# Reading a nanobody interface on heptosyltransferase II

The surface this nanobody covers on lipopolysaccharide heptosyltransferase II, from a Burkholderiaceae bacterium, is made of helices, loops and a short strand near the end of the target sequence. All structures and outcomes here are predictions from a structural model, plausible but untested by experiment.

Target sequence: MPRILVIAPHWIGDAVMSLPLITLIHNRFPNSSIDVLCTPWVGPIYRACPEMTSIIEHDFQHGALQWGLRRSIAQELKRQDYEMAFVLPNSFKSALIPWLAKIPKRIGYQGEFRFGLINLSLPNPSRHVRTPMIEHYAKLVEGLNPNSGSKKSSSASLND

Starting nanobody (VHH): DVQLVESGGGSVQAGGSLRLSCAASGKTYRILAMGWFRQAPGKEREGVAAGFTVVGMTYYADSVKGRFTVSLDNAENTVYLQMNSLKPEDTALYYCAALEDDEDSGDPGVDEVYWGQGTQVTVSS

This is the structural model for those sequences.
């Protein structure tokens, strides 16, 4: 039974528009646990979602890397043995926790500096095509299919 | 409002080494990461190596791990790429890039990336 992590959008409206993806994940993996990592103000959206197992809330702030916080969260999540993470935001920072937690399947849209941080990536068409946000998030389940247009990327490794 | 100037490209025999450098100027205080990308003829641009500006962590594409080393000098706003054990398939135009986080947009979030003009690396067999 897989444990599945969702990295939530930062804004309440986007969180609402992500709920169809949660249903699609549940339908694909009906015996899975699905946990969300989110801010406290979007937490109520996911608490209303019957497919959610756990809501993990942390107060991420705009414009700040908050490296210490992200690293400590990743250490905790590493012990949960998540099989996959869906990274809903497109930012560099949103990919850090799943990567640091060594989650083997990290699904998200392409970003220039996200090479290796996201390893099951979809092309990001937002510059040229206005996709409704519900559809944009729902397409992330397609990242699990290696024959459906998702790109495999080189894995990144920590180097200190 | 961030400018990047690369140097250090050139031609070398397989097995050789090159060191690239890239200096950043302008409004660099919001830069979260700097790194190197490359584009070979007929191929998509790909990430090579990158590092965080505020912590001592780096990451690499699998194809260069163990051969290439990225390093940052925050005092000089400069990123380096040491390329050892070069192979003909490393031949490409190498770009320096800098990442500015822009999570304040209402869109799905698109980080701002600043690019250098590129420096050619050619590895002959």
């Amino acid at each position: 039974m897989p444990r599945i992590l969702v990295i939530a959008p930062h804004w309440i409206g986007d969180a609402v528009m992500s709920l169809p993806l949660i249903t699609l994940i549940h339908n694909r993996f009906p015996n899975s646990s699905i946990d969300v990592l989110c801010t406290p103000w979007v937490g109520p959206i996911y608490r209303a979602c019957p497919e959610m197992t756990s809501i993990i809330e942390h107060d991420f702030q705009h414009g700040a890397l908050q490296w210490g916080l992200r690293r400590s969260i990743a250490q905790e999540l590493k012990r949960q043995d998540y099989e996959m993470a869906f990274v809903l935001p497109n930012s560099f920072k949103s990919a850090l926790i799943p990567w640091l937690a060594k989650i083997p399947k990290r699904i998200g849209y392409q970003g220039e500096f996200r090479f290796g941080l996201i390893n099951l990536s979809l092309p990001n068409p937002s510059r040229h095509v206005r996709t409704p946000m519900i559809e944009h998030y729902a397409k992330l389940v397609e990242g699990l299919n290696p024959n459906s247009g998702s790109k495999k990327s080189s894995s990144a490794s920590l180097n200190d | 409002d961030v400018q990047l100037v690369e140097s250090g490209g050139g031609s070398v025999q397989a097995g050789g080494s090159l060191r690239l450098s890239c200096a950043a100027s302008g409004k660099t205080y919001r830069i979260l990461a700097m790194g190197w990308f490359r584009q070979a003829p007929g191929k998509e641009r790909e990430g090579v190596a990158a590092g965080f500006t505020v912590v001592g962590m780096t990451y690499y594409a699998d194809s260069v791990k163990g051969r290439f080393t990225v390093s940052l000098d925050n005092a000089e706003n400069t990123v380096y790429l040491q390329m050892n054990s070069l192979k003909p398939e490393d031949t490409a135009l190498y770009y320096c890039a800098a990442l500015e986080d822009d999570e304040d947009s209402g869109d799905p979030g698109v980080d701002e990336v600043y690019w250098g003009q590129g420096t050619q690396v050619t590895v002959s067999s």

Residues are numbered sequentially along each chain, with no antibody numbering scheme. Each design makes one substitution in the incumbent, the best binder so far, and is compared with it.

## Ala98Pro

The binder's Ala98, at the base of CDR3, grazes the target's Phe113. Does the Ala98Pro variant still hold onto the target as well as before?

Prediction: No, it holds on far less well, and the starting design remains the incumbent. The model finds no convincing way to seat this variant on the target. Proline restricts the backbone and lacks an amide hydrogen, so it may distort the foundation of CDR3.

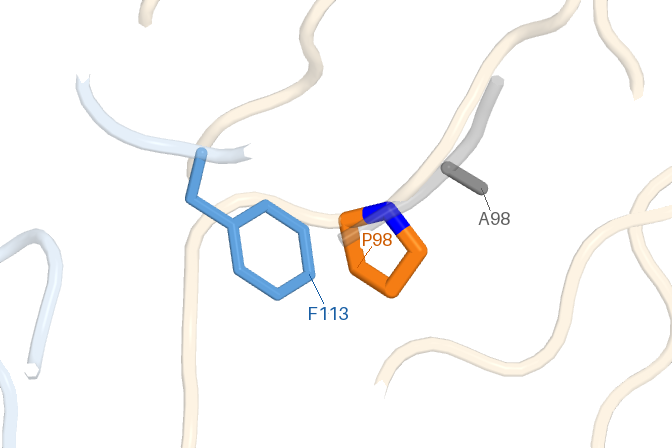
Ala98Pro beside the target's Phe113, with the old side chain in gray, the new one in orange and target residues in blue. Here and below, any dashes link polar atoms that lie close in one sampled model; the text counts only contacts that most of the models share.

## Gly106Tyr

Gly106, in the binder's CDR3, has no consistent contact with the target. Would you expect Gly106Tyr to help this binder engage it?

Prediction: No, engagement seems unaffected, so the incumbent stays. The tyrosine only brushes the target's Trp11, while the binder's Asp111 stops packing against the target's Phe92. The ring probably buries too little surface to matter.

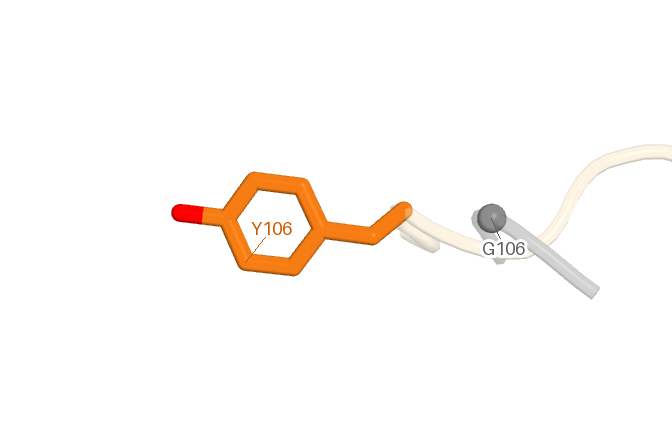
Gly106Tyr, with no target residue near enough to be drawn.

## Glu103Pro

The binder's Glu103, also in CDR3, lightly touches the target's His62. Hypothetically, would Glu103Pro make this binder worse at binding or better?

Prediction: Neither, and the substitution is not kept. The proline packs against His62, and the binder's Leu32 gains contact with the target's Leu65 and Phe92. However, the salt bridge from binder Arg45 to target Glu112 disappears, so gains and losses may cancel.

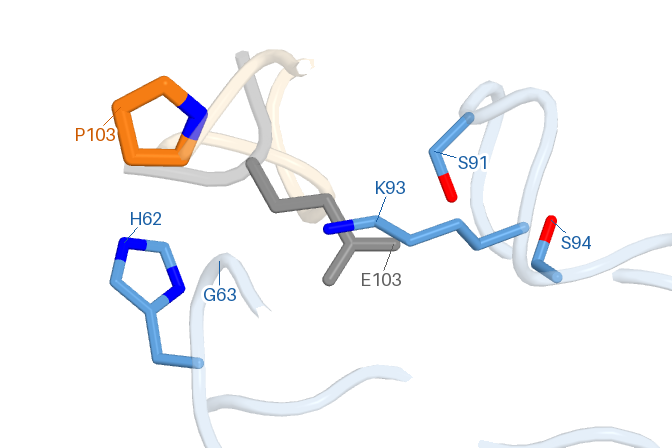
Glu103Pro with the target's His62, Gly63, Ser91, Lys93 and Ser94.

## Met57Ala

Met57, in the binder's CDR2, rests against the target's Trp67 and Leu158. Does the Met57Ala variant grip the target as well as before?

Prediction: Yes, and even better, so it becomes the incumbent. Alanine still packs against Trp67 and meets the target's Asp160 in place of Leu158. Nearby, the binder's Phe52 trades the target's Trp99 for Leu65. A short side chain may let CDR2 settle more comfortably than the long, flexible methionine does.

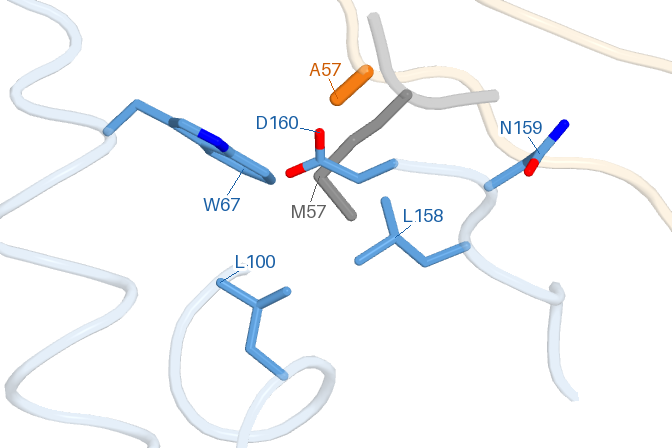
Met57Ala with the target's Trp67, Leu100, Leu158, Asn159 and Asp160.

## Val54Met

The binder's Val54, in CDR2, makes glancing contact with the target's Leu65. Would you expect Val54Met to help engagement?

Prediction: Yes, it should help, and the new incumbent carries Met57Ala + Val54Met. The methionine has no stable partner on the target, and the binder's Tyr60 loses its packing against the target's Asn159. The contacts do not explain the gain. An effect on the shape of the loop is one possibility.

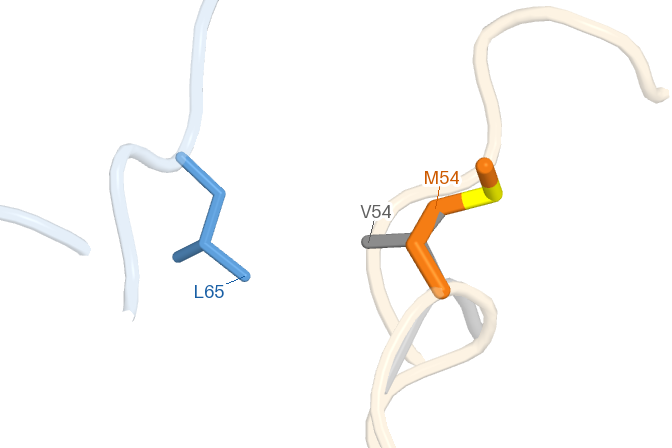
Val54Met beside the target's Leu65.

## Thr58Ile

Thr58, in the binder's CDR2, hydrogen-bonds to the backbone of the target's Asn159, partly through its own backbone. Hypothetically, would Thr58Ile make binding worse or better?

Prediction: Much worse, and the incumbent stands. Isoleucine merely skims the target's Leu158 and Asn159, without the hydrogen bonding. The binder's Tyr59 and Asp62 also lose their packing against the target's Ala156 and Ser154, respectively, though binder Asp104 gains a backbone hydrogen bond with target His62. Isoleucine is branched like threonine but has no hydroxyl, a group that probably helps secure the target's terminal strand.

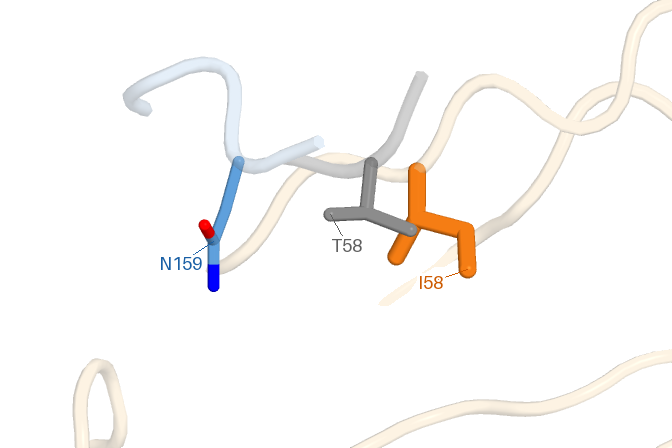
Thr58Ile beside the target's Asn159.

## Gly56Asp

The binder's Gly56, in CDR2, sits in light contact with the target's Asn159 and Asp160. Does the Gly56Asp variant hold on as well as before?

Prediction: No, it holds on less well and is set aside. The aspartate only grazes Asp160. New contacts, from binder Tyr60 to target Asn159 and from binder Asp62 to target Ser157, do not rescue it. The loop may need glycine's backbone freedom, or the added negative charge may be unwelcome near Asp160.

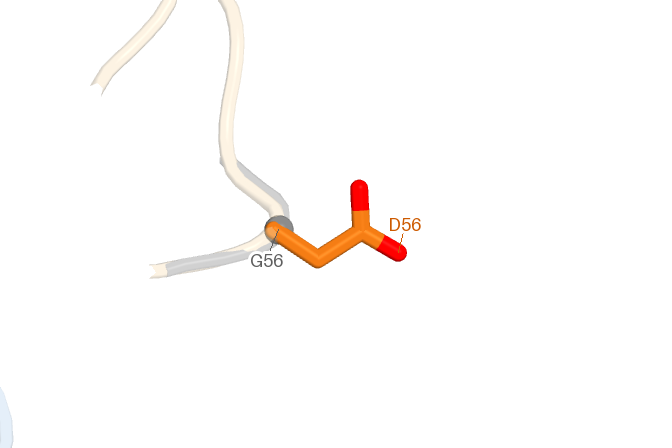
Gly56Asp, with no target residue within drawing range.

## Phe52Ile

Phe52, in the binder's CDR2, nestles among the target's Leu65, Trp67, Phe92 and Leu96. Would you expect Phe52Ile to help the binder engage?

Prediction: No, it should hinder engagement, so phenylalanine stays. Isoleucine reaches Trp67 and Phe92 but neither leucine, and the backbone hydrogen bond between binder Tyr60 and target Ser157 is lost. Although still hydrophobic, the smaller side chain seems a poorer match for this patch than a flat ring.

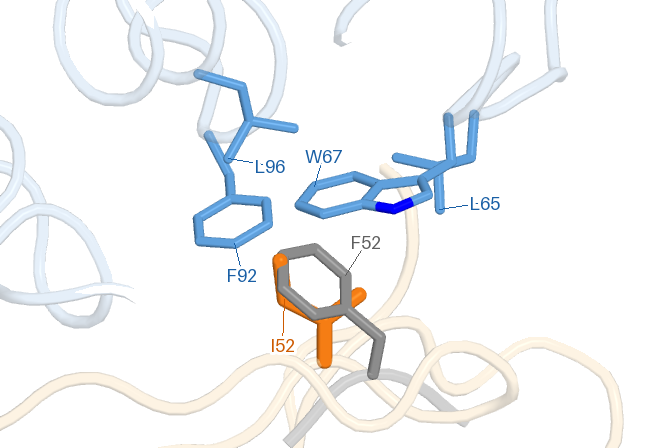
Phe52Ile among the target's Leu65, Trp67, Phe92 and Leu96.

## Asp107Gln

The binder's Asp107, in CDR3, forms a salt bridge with the target's Arg130. Hypothetically, would Asp107Gln weaken binding or strengthen it?

Prediction: Neither, and the incumbent is unchanged. The neutral glutamine gives up the salt bridge and just brushes the target's Asp14 and Arg130. The charge pair apparently contributes little, as is common where water competes for the charges.

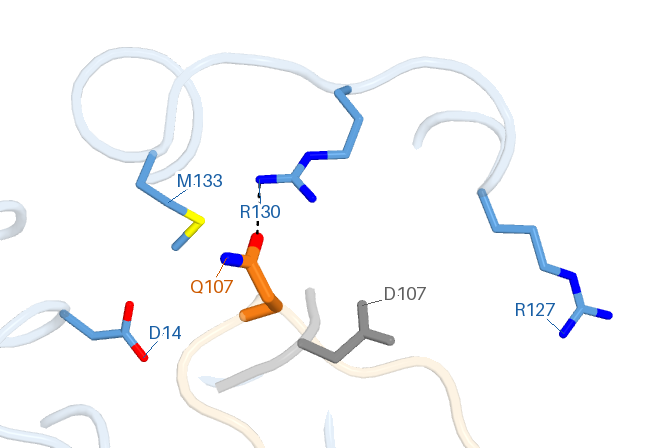
Asp107Gln with the target's Asp14, Arg127, Arg130 and Met133.

## Ser105Leu

Ser105, in the binder's CDR3, faintly contacts the target's Trp11. Does the Ser105Leu variant keep as good a hold on the target?

Prediction: Yes, about as good, but it does not displace the incumbent. Leucine packs against Trp11 and makes a backbone hydrogen bond to it. The binder's Val55 also picks up the target's Leu65, and binder Gly109 makes a backbone hydrogen bond to target Asn90. Why these additions bring no clear gain is not evident from the contacts.

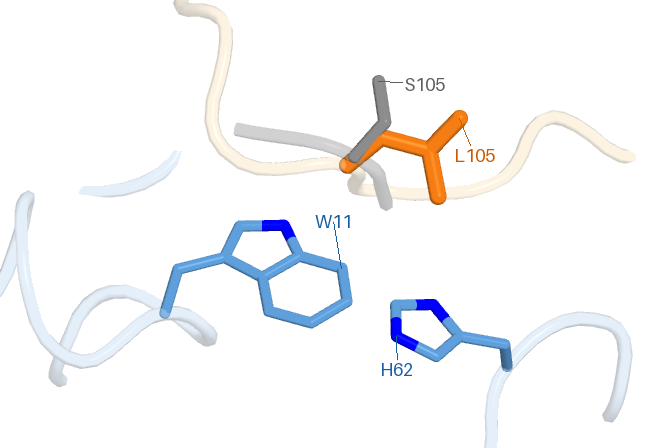
Ser105Leu beside the target's Trp11 and His62.

## Asp102Arg

The binder's Asp102, in CDR3, has only marginal contact with the target's Lys93. Would you expect Asp102Arg to improve engagement?

Prediction: No, engagement looks much the same, and aspartate is retained. The arginine finds no lasting contact with the target. Reversing a charge near a lysine could be costly, but this side chain probably has room to point into solvent.

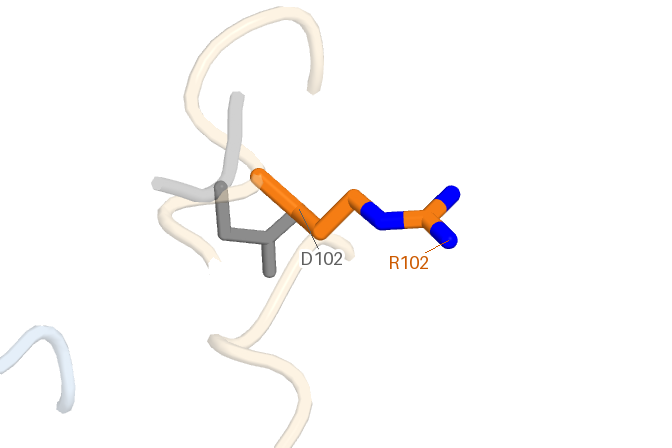
Asp102Arg, with no target residue close enough to appear.

## Leu99Phe

Leu99, in the binder's CDR3, packs against the target's Phe92 and Phe113. Hypothetically, would Leu99Phe make this a worse binder or a better one?

Prediction: Far worse, so the incumbent remains. The new ring touches the same phenylalanines, but CDR2 is disturbed: binder Phe52 shifts from the target's Leu65 to Trp99, and binder Thr58 loses its hydrogen bonding to target Asn159. Extra bulk in a snug site probably nudges the whole binder out of position.

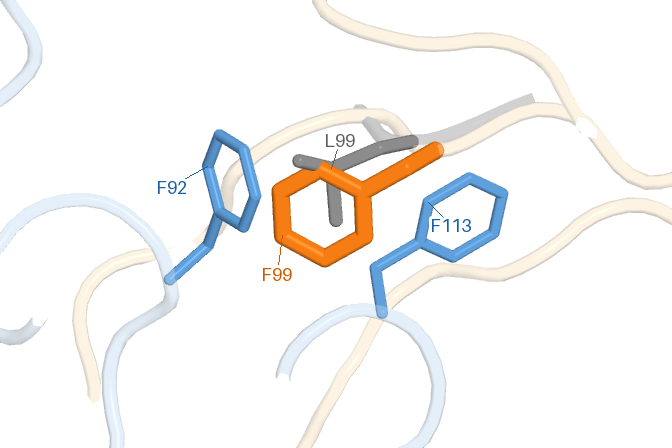
Leu99Phe with the target's Phe92 and Phe113.

## Phe52Trp

In the incumbent, Phe52 of CDR2 lies against the target's Leu65, Trp67, Phe92 and Leu96. Does the Phe52Trp variant hold onto the target as well as before?

Prediction: No, its hold is much weaker, and it is dropped. Tryptophan exchanges Leu65 for the target's Trp99, and its neighbors suffer. Binder Ala57 leaves target Trp67, binder Tyr59 leaves Trp99, and binder Thr58 loses a hydrogen bond to the backbone of target Asn159. Taken with the isoleucine result, this suggests a site fitted to phenylalanine, which a smaller group underfills and a larger one crowds.

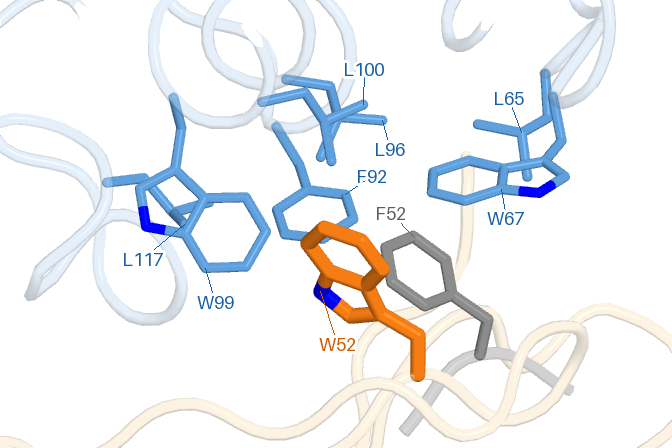
Phe52Trp among the target's Leu65, Trp67, Phe92, Leu96, Trp99, Leu100 and Leu117.

## Asp107Glu

Asp107, in the binder's CDR3, pairs its charge with the target's Arg130. Would you expect the longer side chain of Asp107Glu to help engagement?

Prediction: No, it should make little difference, and the incumbent stays. Glutamate forgoes the salt bridge and lies against the target's Asp14, bringing like charges close together. Since glutamine is tolerated too, the binder seems to depend little on the charge interactions here.

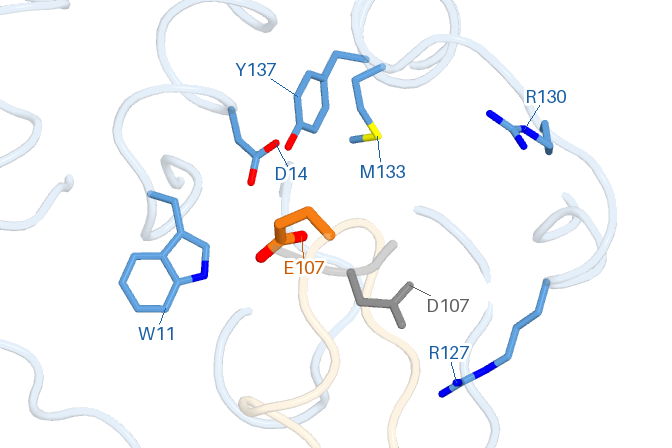
Asp107Glu with the target's Trp11, Asp14, Arg127, Arg130, Met133 and Tyr137.

## Ala97Asp

The binder's Ala97, at the base of CDR3, packs against the target's Phe113. Hypothetically, would Ala97Asp harm binding or improve it?

Prediction: It would harm it greatly, so alanine stays. Aspartate still touches Phe113, but the binder's Phe37 no longer does. Binder Phe52 moves from the target's Leu65 to Trp99, and the backbone pairing of binder Thr58 with target Asn159 breaks. A likely cause is the cost of burying a carboxylate against a nonpolar ring.

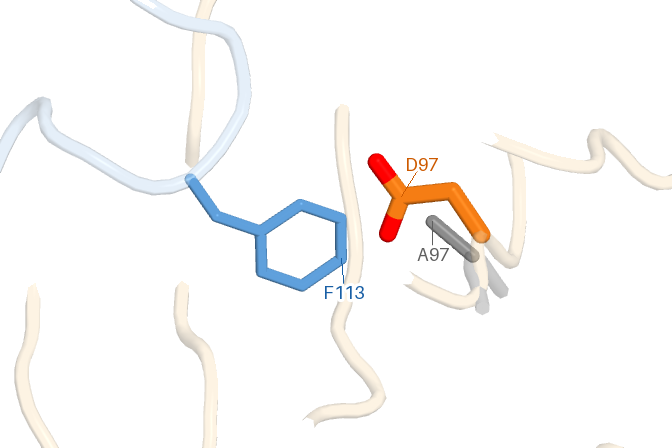
Ala97Asp beside the target's Phe113.

## Gly35Trp

Gly35, at the end of the binder's CDR1, just reaches the target's Phe113. Does the Gly35Trp variant grip the target as well as the incumbent does?

Prediction: No, far less well, and it is not adopted. The model cannot settle on a reliable arrangement of the complex. Having no side chain, glycine probably leaves room for Phe113, and tryptophan would fill that space.

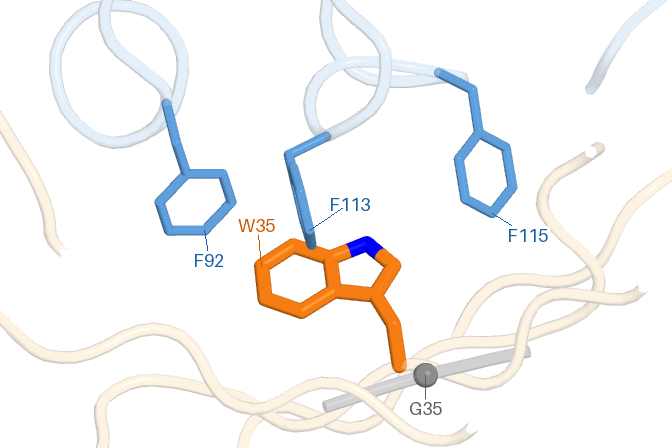
Gly35Trp with the target's Phe92, Phe113 and Phe115.

## Gly106His

In the current incumbent, Gly106 of CDR3 skims the target's Trp11 and Asp14. Would you expect Gly106His to help the binder engage?

Prediction: No, engagement seems unaffected, and glycine is retained. Histidine touches the same residues just as lightly, while binder Val55 gains packing against target Leu65. The position appears open enough to accept a ring without making use of it.

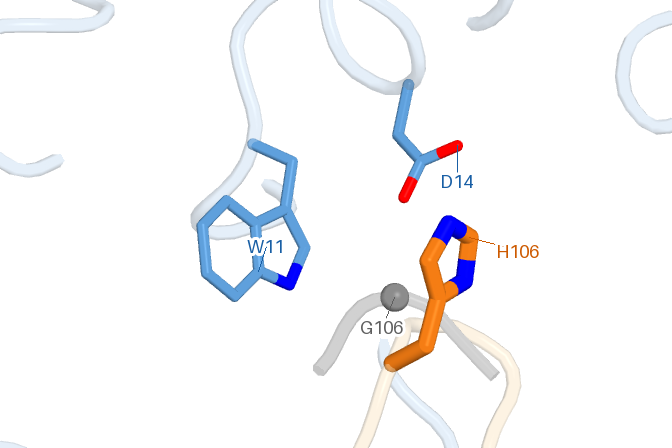
Gly106His beside the target's Trp11 and Asp14.

## Gly106Tyr on the Met57Ala + Val54Met background

Here tyrosine replaces the binder's Gly106 in a design where that glycine grazes the target's Trp11 and Asp14. Hypothetically, would Gly106Tyr now make binding worse or better?

Prediction: Neither, so the incumbent stands. This time the tyrosine packs against Trp11, and binder Val55 gains contact with target Leu65. As with Ser105Leu, covering Trp11 seems to add little.

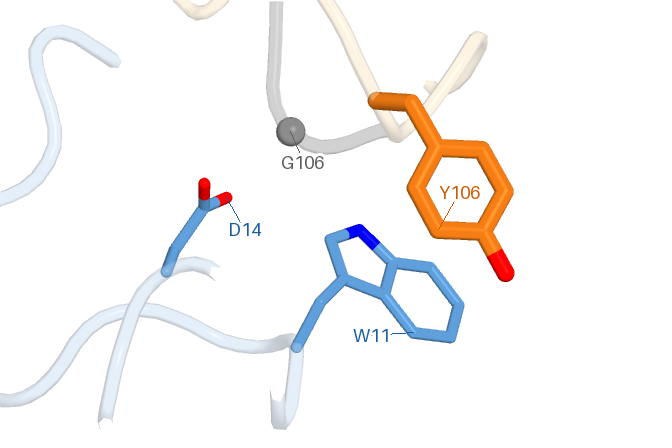
Gly106Tyr beside the target's Trp11 and Asp14.

## The resulting design

The best design overall is Met57Ala + Val54Met. It is predicted to bind far better than the starting nanobody, and its interface is modelled with confidence.

Final sequence: DVQLVESGGGSVQAGGSLRLSCAASGKTYRILAMGWFRQAPGKEREGVAAGFTMVGATYYADSVKGRFTVSLDNAENTVYLQMNSLKPEDTALYYCAALEDDEDSGDPGVDEVYWGQGTQVTVSS

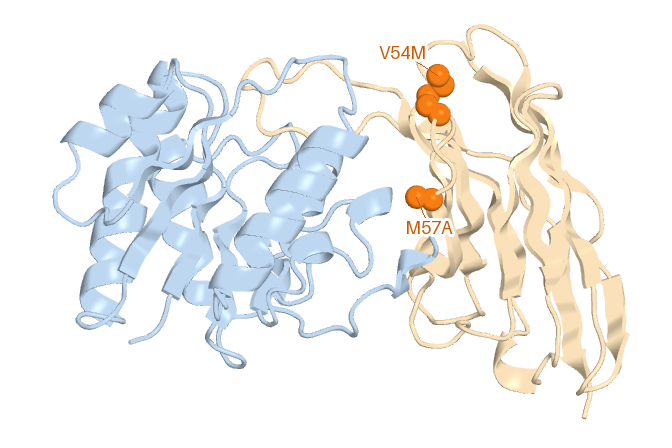
The whole final complex, with the target in pale blue, the binder in pale orange and the side chains of Met57Ala + Val54Met as orange spheres.

## What this target wants from a binder

The predictions favor a close, nonpolar fit around the target's Phe113 and Phe92. On the binder, that means glycine at 35, alanine at 97 and 98, and leucine at 99. The binder's Ala33, Phe37, Ala50, Tyr59 and Val113 also contact Phe113, though they are not varied here.

In CDR2, the predictions favor phenylalanine at 52 against the target's Leu65, Trp67, Phe92 and Leu96. They also favor glycine at 56, a small alanine at 57 beside Trp67, and threonine at 58 to hydrogen-bond with the target's Asn159. Methionine is preferred to valine at 54, for reasons the contacts leave open.

Binder positions 102, 103 and 105 to 107 tolerate every substitution tried, with no clear predicted gain. The changes to avoid are added bulk or charge around the target's Phe113, proline at binder position 98, a smaller or larger side chain at 52, aspartate at 56, and loss of the hydrogen bonding at 58.